Mutating a nanobody against a plasmid stabilization protein

The target is a plasmid stabilization protein from Alphaproteobacteria.

Target sequence: MTLVTWTETAIDDLQAHAAYIAQFNPYAASRIVRHLFTAGNSLATFPKSGKARSDGTRELAVVHPYILVYDIVEDEVRILRVWHGAQDRG

Starting nanobody, numbered sequentially along the chain: QWQLVESGGGLVQAGGSLRLSCTASGFTGRIIETGWYRQTAGNEREWVAFIFSNGNTYYADSVKGRFTISRDNAKNTVYLQMNSLKPEDTAVYYCAALVLRRQFSEHWGQGTPVTVSS

The two are predicted to dock like this:
Amino acid sequence: MTLVTWTETAIDDLQAHAAYIAQFNPYAASRIVRHLFTAGNSLATFPKSGKARSDGTRELAVVHPYILVYDIVEDEVRILRVWHGAQDRG
Amino acid sequence: QWQLVESGGGLVQAGGSLRLSCTASGFTGRIIETGWYRQTAGNEREWVAFIFSNGNTYYADSVKGRFTISRDNAKNTVYLQMNSLKPEDTAVYYCAALVLRRQFSEHWGQGTPVTVSS
Repeated sequence: MTLVTWTETAIDDLQAHAAYIAQFNPYAASRIVRHLFTAGNSLATFPKSGKARSDGTRELAVVHPYILVYDIVEDEVRILRVWHGAQDRG
Repeated sequence: QWQLVESGGGLVQAGGSLRLSCTASGFTGRIIETGWYRQTAGNEREWVAFIFSNGNTYYADSVKGRFTISRDNAKNTVYLQMNSLKPEDTAVYYCAALVLRRQFSEHWGQGTPVTVSS
């Protein structure tokens, strides 16, 4: 079974996005948090479902406009960042 | 196995106050978010407030200014201080925690009823 972990940076990214959304709709912020974590859990079953990137990471874009950036190392999916689709992408 | 335990509900007159508690009994791990929800008969569960792991707090418009969510990490307990209660606040109050151990999971308490009489 593939373990899915979240780095501190990924959790910080998620919290920053939630804080931004909460300025307009606090409940939507809480729902986005749940959706992003749920999308991350799906990688335990389908670790290669995200699009491969040239740097060896993958991106999963199931919660528009947010993107999970992750890699796969042995039996572990490591969620490294949570990007907003219009922001910096490597 | 750990569980969420709510307490502090009861009957109170309008204008009164109650403090609800939600304790993560036996939990070891990282709590990402703890929130309070409420439900009246025949309606969908309504979000009330949540506190995020970084300490940020958020409230539904209907309770903003009257309710305060807070956390005591030493006791693994989240509180909802409910002031200036109205009959419209009558509901079963549930706490829910989003936790991260080896993977993300969502856990719910059993609920604590609150009745606000006019």

All structures and binding outcomes here are computed predictions, and none has been checked by experiment.

Problem 1. Relative to the starting design, would E33L in CDR1 be expected to raise or lower binding to the target?

Solution. Lower it, most likely. The binder's Glu33 forms a hydrogen bond with target Ser30 and a salt bridge with target Arg34. A leucine side chain can do neither, which may explain the loss, although the variant cannot be placed reliably on the target. The starting sequence remains the working design.

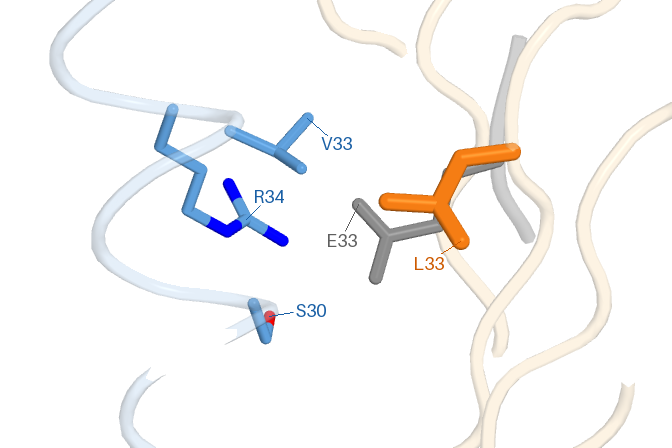
E33L is shown near target Ser30, Val33 and Arg34, with the old side chain in gray, the new one in orange and target residues in blue. The close-ups each come from a single predicted structure, whose polar contacts are dashed; the text goes by what most predictions agree on, which may be fewer bonds.

Problem 2. Could R102G in CDR3 give the binder a tighter hold on the target?

Solution. Yes, a tighter hold is predicted. The binder's Arg102 only grazes target Leu3 and Val4, and glycine does the same, so the contacts do not explain the gain. R102G joins the working design.

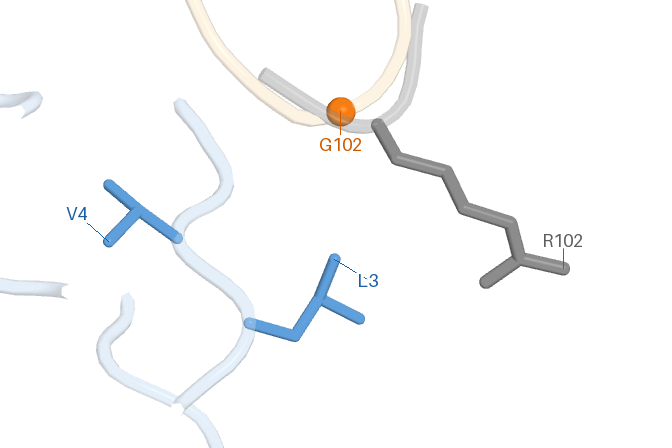
R102G is shown beside target Leu3 and Val4.

Problem 3. Would you expect L100Q in CDR3 to help this binder engage the target?

Solution. No, it is expected to hinder engagement. The binder's Leu100 rests against the rings of target Trp6, on a strand, and Phe37, on a helix. Glutamine keeps only the Trp6 contact, and its polar amide probably suits this greasy patch less well. The working design keeps Leu100.

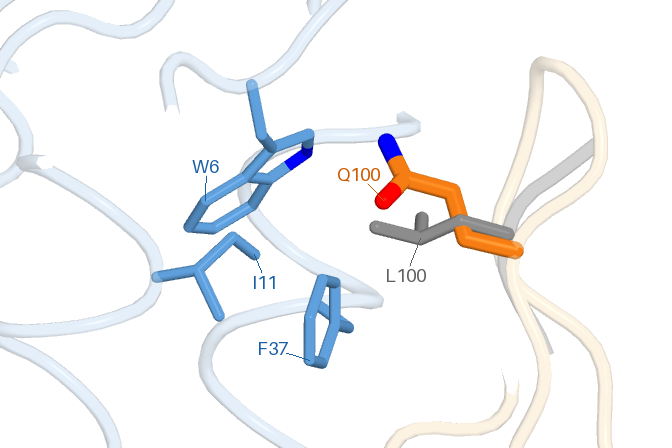
L100Q is shown with target Trp6, Ile11 and Phe37.

Problem 4. Relative to the working design, would L100E be expected to raise or lower binding?

Solution. Lower it, most likely. Glutamate stays against target Trp6 and hydrogen-bonds to its backbone, but loses target Phe37. Elsewhere, binder Arg30 trades its contact with target Ile11 for a hydrogen bond to the Trp6 backbone, and binder Leu98 reaches Phe37. The new bonds apparently do not repay the cost of putting a charge among nonpolar side chains. The mutation is dropped.

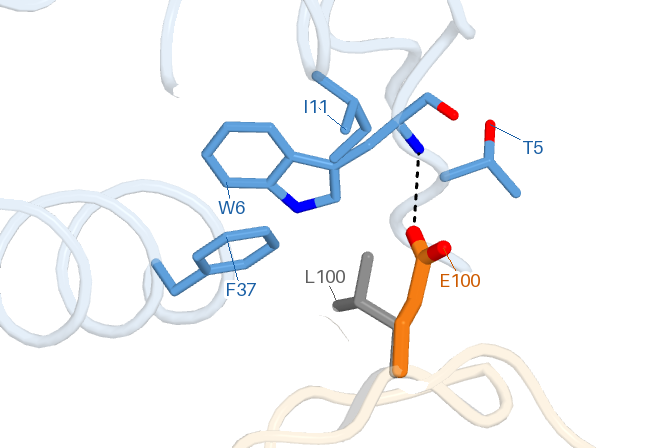
L100E is shown with target Thr5, Trp6, Ile11 and Phe37.

Problem 5. Could E33Y/Q103N, in CDR1 and CDR3, give the binder a tighter hold?

Solution. No, the predicted hold is far looser. In the working design, Glu33 hydrogen-bonds to target Ser30, while Gln103 only brushes target Met1, Asn41 and Ala44. The variant yields no trustworthy model of the complex. Step 1 makes the loss of glutamate the likelier cause, but this step cannot separate the mutations. Neither is kept.

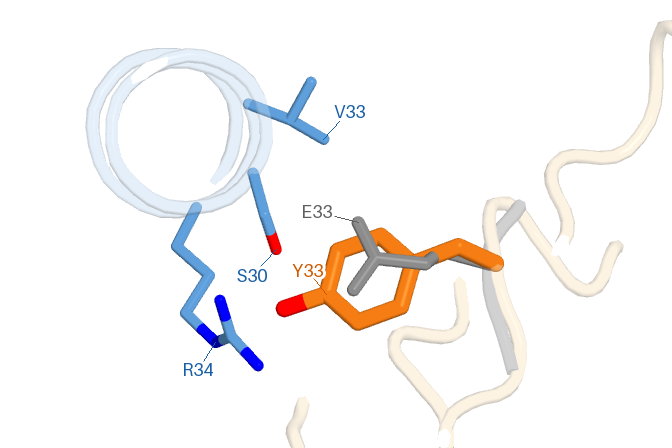
E33Y is shown near target Ser30, Val33 and Arg34, with the variant laid onto the earlier design's pose.

Problem 6. Would you expect F50Q/L98Q, in CDR2 and CDR3, to help the binder engage the target?

Solution. No, it should hinder engagement severely, according to the prediction. Binder Phe50 lies against target Pro26 and Ser30, and binder Leu98 against target Arg34. Where the glutamines would sit is uncertain. Making both positions polar plausibly removes useful hydrophobic packing, though the share of each is unknown. The working design stays as it is.

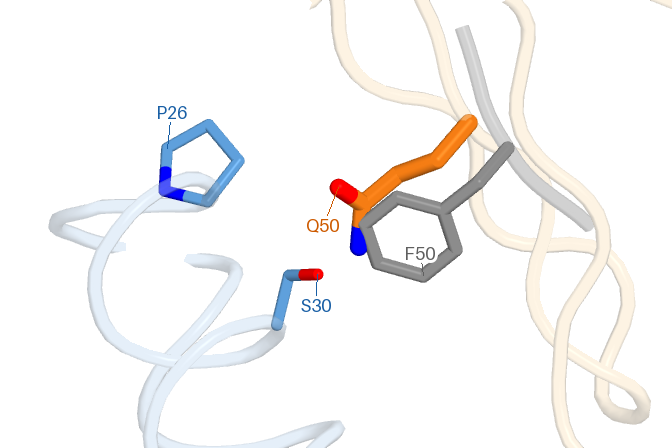
F50Q is shown with target Pro26 and Ser30.

Problem 7. Would F52Y in CDR2 be expected to raise or lower binding relative to the working design?

Solution. Neither; predicted binding is about the same. Binder Phe52 presses against target Gln15 and Val33. Tyrosine only skims target Ala29, Ser30 and Val33, while binder Phe50 gains contact with target Tyr27. These changes may roughly cancel. The working design keeps Phe52.

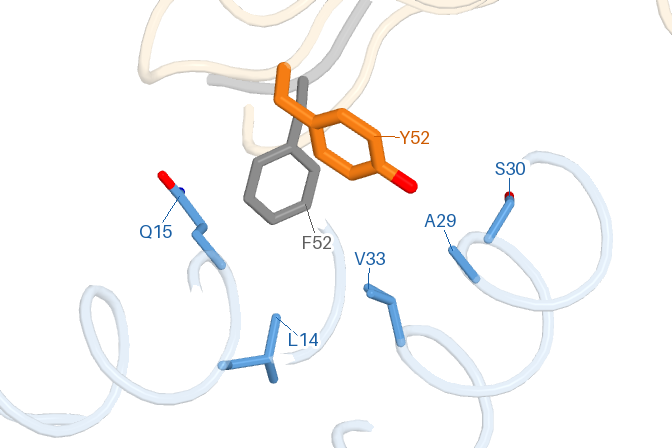
F52Y is shown among target Leu14, Gln15, Ala29, Ser30 and Val33.

Problem 8. Could E33G tighten the binder's hold on the target?

Solution. No, a much looser hold is predicted. Glycine removes the side chain that hydrogen-bonds to target Ser30, and no dependable bound arrangement emerges. Since both leucine and tiny glycine fare worse than glutamate, crowding alone is an unlikely explanation, and the polar contacts themselves probably matter. The binder keeps Glu33.

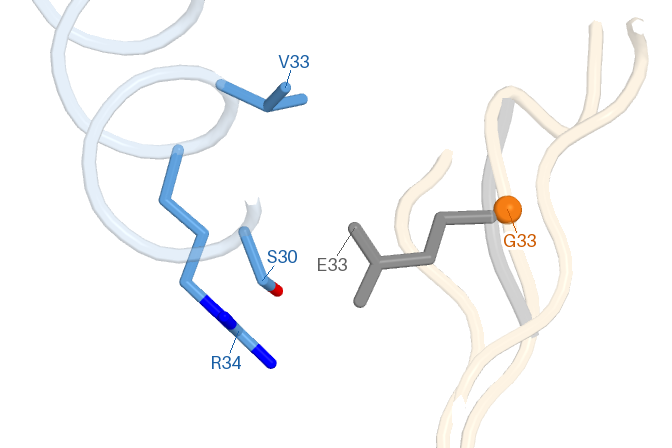
E33G is shown near target Ser30, Val33 and Arg34, with the variant superimposed on the earlier design's pose.

Problem 9. Would you expect S53N/L100I, in CDR2 and CDR3, to help engagement?

Solution. No, the pair is predicted to hinder it. Binder Ser53 hydrogen-bonds to target Gln15, which asparagine hardly reaches. Binder Ile100 keeps leucine's contacts with target Trp6 and Phe37 and adds Ile11. Elsewhere in the binder, Phe50 gains target Tyr27, but Phe52 loses target Val33 and Asn54 loses target Gln15. The losses along CDR2 may outweigh the gains, though neither mutation is tested alone. Both are discarded.

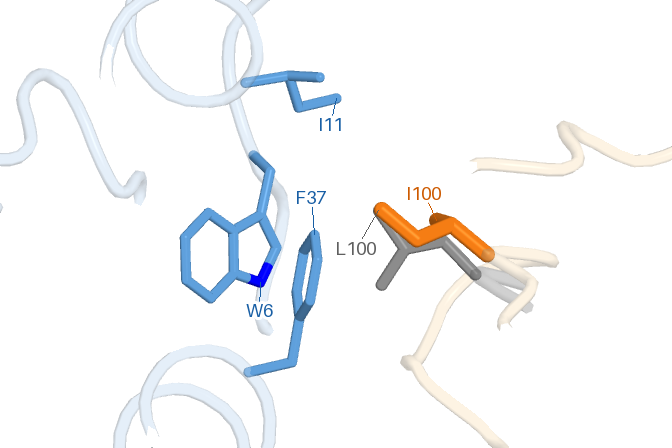
L100I is shown with target Trp6, Ile11 and Phe37.

Problem 10. Relative to the working design, would Y58V in CDR2 be expected to raise or lower binding?

Solution. Lower it, most likely, and by a wide margin. The binder's Tyr58 covers target Ala22 and Pro26. Valine is hydrophobic but probably too short to replace the ring on this helical surface. The modelled complex is too uncertain to show its contacts. Tyr58 stays.

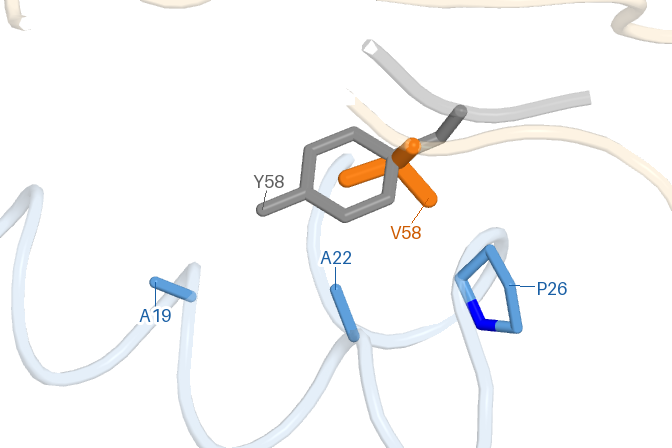
Y58V is shown with target Ala19, Ala22 and Pro26.

Problem 11. Could L98I give the binder a tighter hold?

Solution. No, the computed hold is looser. Binder Leu98 lies against target Arg34. Isoleucine keeps that contact and adds target Phe37, but binder Leu100 loses its own contact with that ring. Isoleucine branches closer to the backbone and may shift how CDR3 sits, so that one residue gains at a neighbor's expense. The working design keeps Leu98.

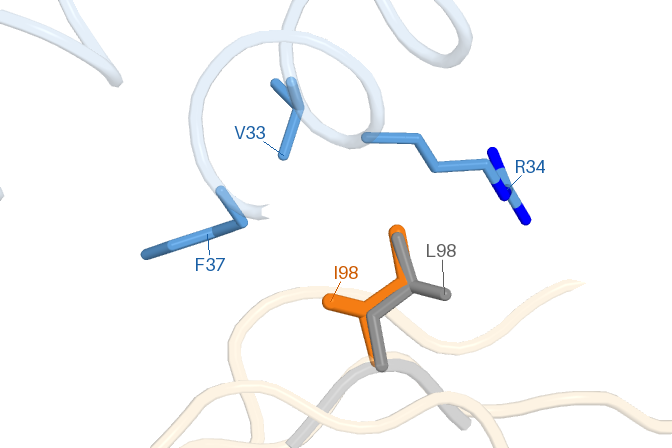
L98I is shown with target Val33, Arg34 and Phe37.

Problem 12. Would you expect F52W/S53Y in CDR2 to help the binder engage the target?

Solution. Yes, it is predicted to help. Where binder Phe52 meets target Gln15 and Val33, the larger tryptophan spreads over Ala18, Ala19, Ala29 and Val33. Binder Tyr53 exchanges serine's hydrogen bond to Gln15 for packing against target Ile11 and Gln15. Binder Leu100 also reaches Ile11, while binder Asn54 loses Gln15.

The target's small alanines plausibly leave room for a broad ring, but this step establishes a gain only for the pair. Both mutations join R102G in the working design.

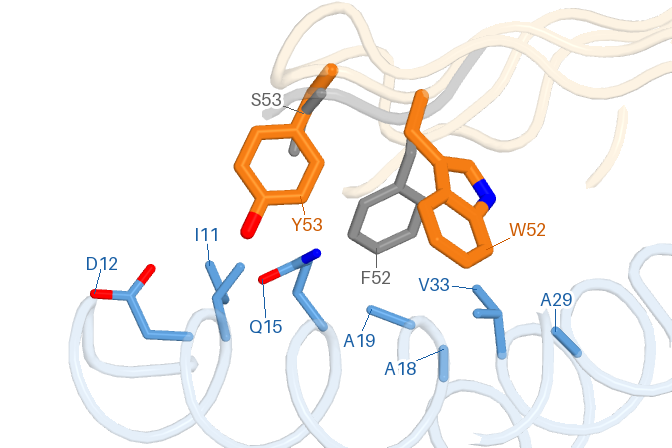
F52W/S53Y is shown with target Ile11, Asp12, Gln15, Ala18, Ala19, Ala29 and Val33.

Problem 13. Relative to the working design, would Q103L in CDR3 be expected to raise or lower binding?

Solution. Raise it, most likely. Binder Gln103 now sits against target Asn41 and hydrogen-bonds to its backbone. Leucine gives up that bond, stays against Asn41 and reaches Val4 on the target's strand. Elsewhere, binder Trp52 loses contact with target Val33. Covering the nonpolar Val4 may be worth more than a hydrogen bond for which water can compete. Q103L is carried forward.

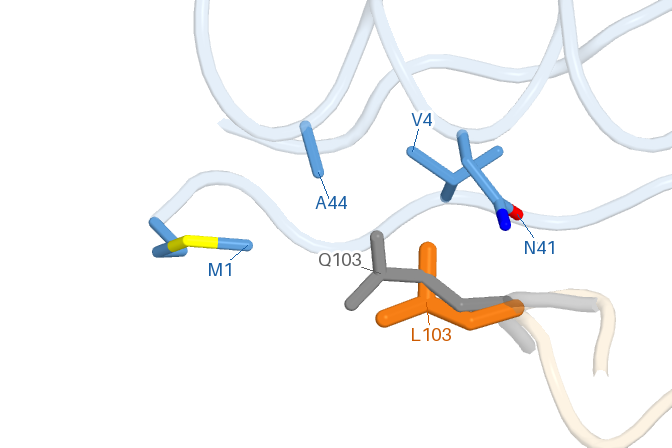
Q103L is shown with target Met1, Val4, Asn41 and Ala44.

Problem 14. Could R30A/L98I, in CDR1 and CDR3, give a tighter hold on the target?

Solution. No, a looser hold is expected. Binder Arg30 forms a salt bridge with target Glu8, whereas alanine makes no lasting contact. Binder Ile98, like leucine, lies against target Arg34. Losing the charge pair may hurt, but L98I is unfavorable by itself in step 11, so the cost of R30A is unclear. Neither is adopted.

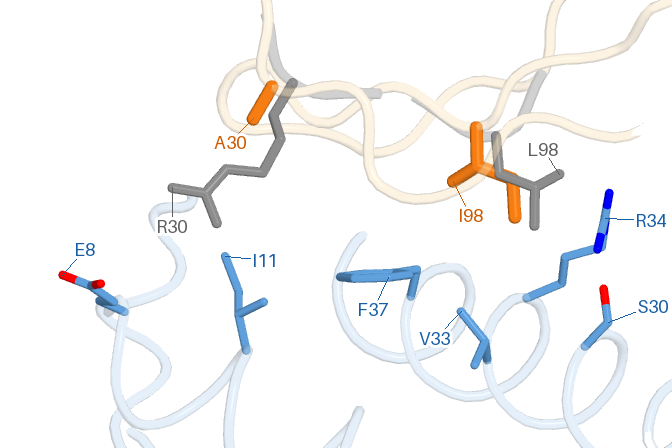
R30A/L98I is shown with target Glu8, Ile11, Ser30, Val33, Arg34 and Phe37.

Problem 15. Would you expect Y53T to help this binder engage the target?

Solution. No, predicted engagement seems about the same. Binder Tyr53 rests on target Ile11 and Gln15 and, in the current model, hydrogen-bonds to Asp12. Threonine has no persistent contact with the target, so the contacts do not account for the even result. It hints that binder Trp52 supplies much of the gain in step 12, although F52W is never tried alone. The working design keeps Tyr53.

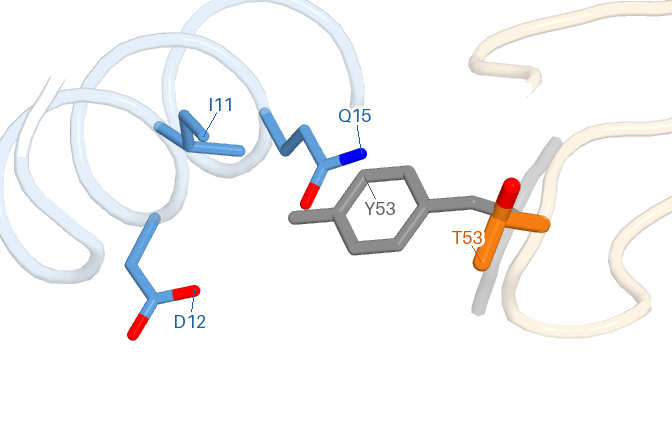
Y53T is shown with target Ile11, Asp12 and Gln15.

Problem 16. Would I32G in CDR1 be expected to raise or lower binding relative to the working design?

Solution. Lower it sharply, most likely. Binder Ile32 leans on target Phe37. Glycine has no side chain to cover that ring and may also make the loop floppier, though the variant's placement is too uncertain to confirm either effect. Ile32 is retained.

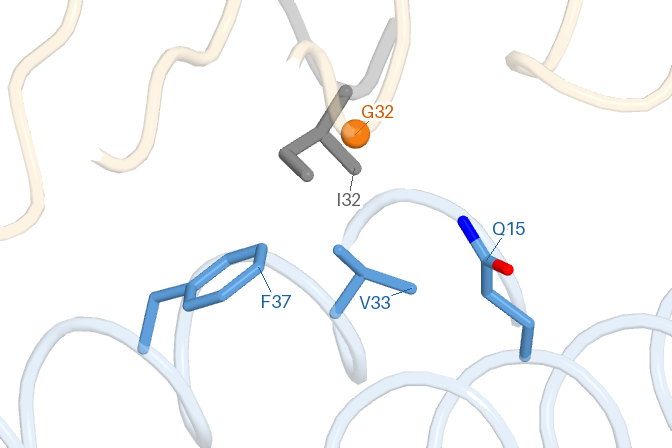
I32G is shown with target Gln15, Val33 and Phe37.

The best design overall carries F52W/S53Y/R102G/Q103L. It is predicted to bind far better than the starting nanobody, and its interface is modelled with confidence.

Final sequence: QWQLVESGGGLVQAGGSLRLSCTASGFTGRIIETGWYRQTAGNEREWVAFIWYNGNTYYADSVKGRFTISRDNAKNTVYLQMNSLKPEDTAVYYCAALVLRGLFSEHWGQGTPVTVSS

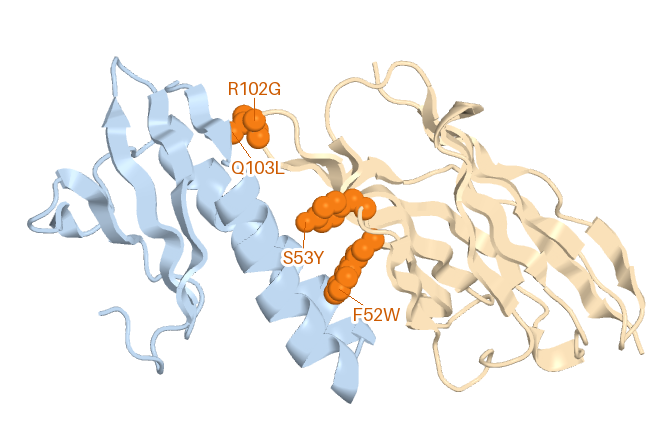
The whole final complex is shown with the target in pale blue, the binder in pale orange and the side chains that differ from the start as orange spheres.

The predictions favor a binder that covers this target's nonpolar patches with well-fitted hydrophobic side chains. The binder's Ile32, Leu100 and Phe104 gather around target Phe37, with Leu100 also covering target Trp6 and Ile11, and binder Leu103 extends to target Val4. Along the helices, large rings are favored: binder Trp52 over target Ala18, Ala19, Ala22 and Ala29, and binder Tyr58 and probably Phe50 beside target Pro26.

Near target Ser30 and Arg34, the predictions favor glutamate at binder position 33 and leucine at 98. Glycine is preferred to arginine at binder position 102, and position 53 accepts either tyrosine or threonine. The final model also has salt bridges from binder Arg30 to target Glu8 and from binder Glu106 to target Arg34, and the binder's framework Tyr37 and Trp47 lie against target Tyr27, but no step isolates their value.

The changes to avoid in the binder, by these predictions, are replacing Glu33, shrinking Ile32 or Tyr58, putting a polar or charged side chain at 100, making 50 and 98 polar together, and exchanging Leu98 for isoleucine.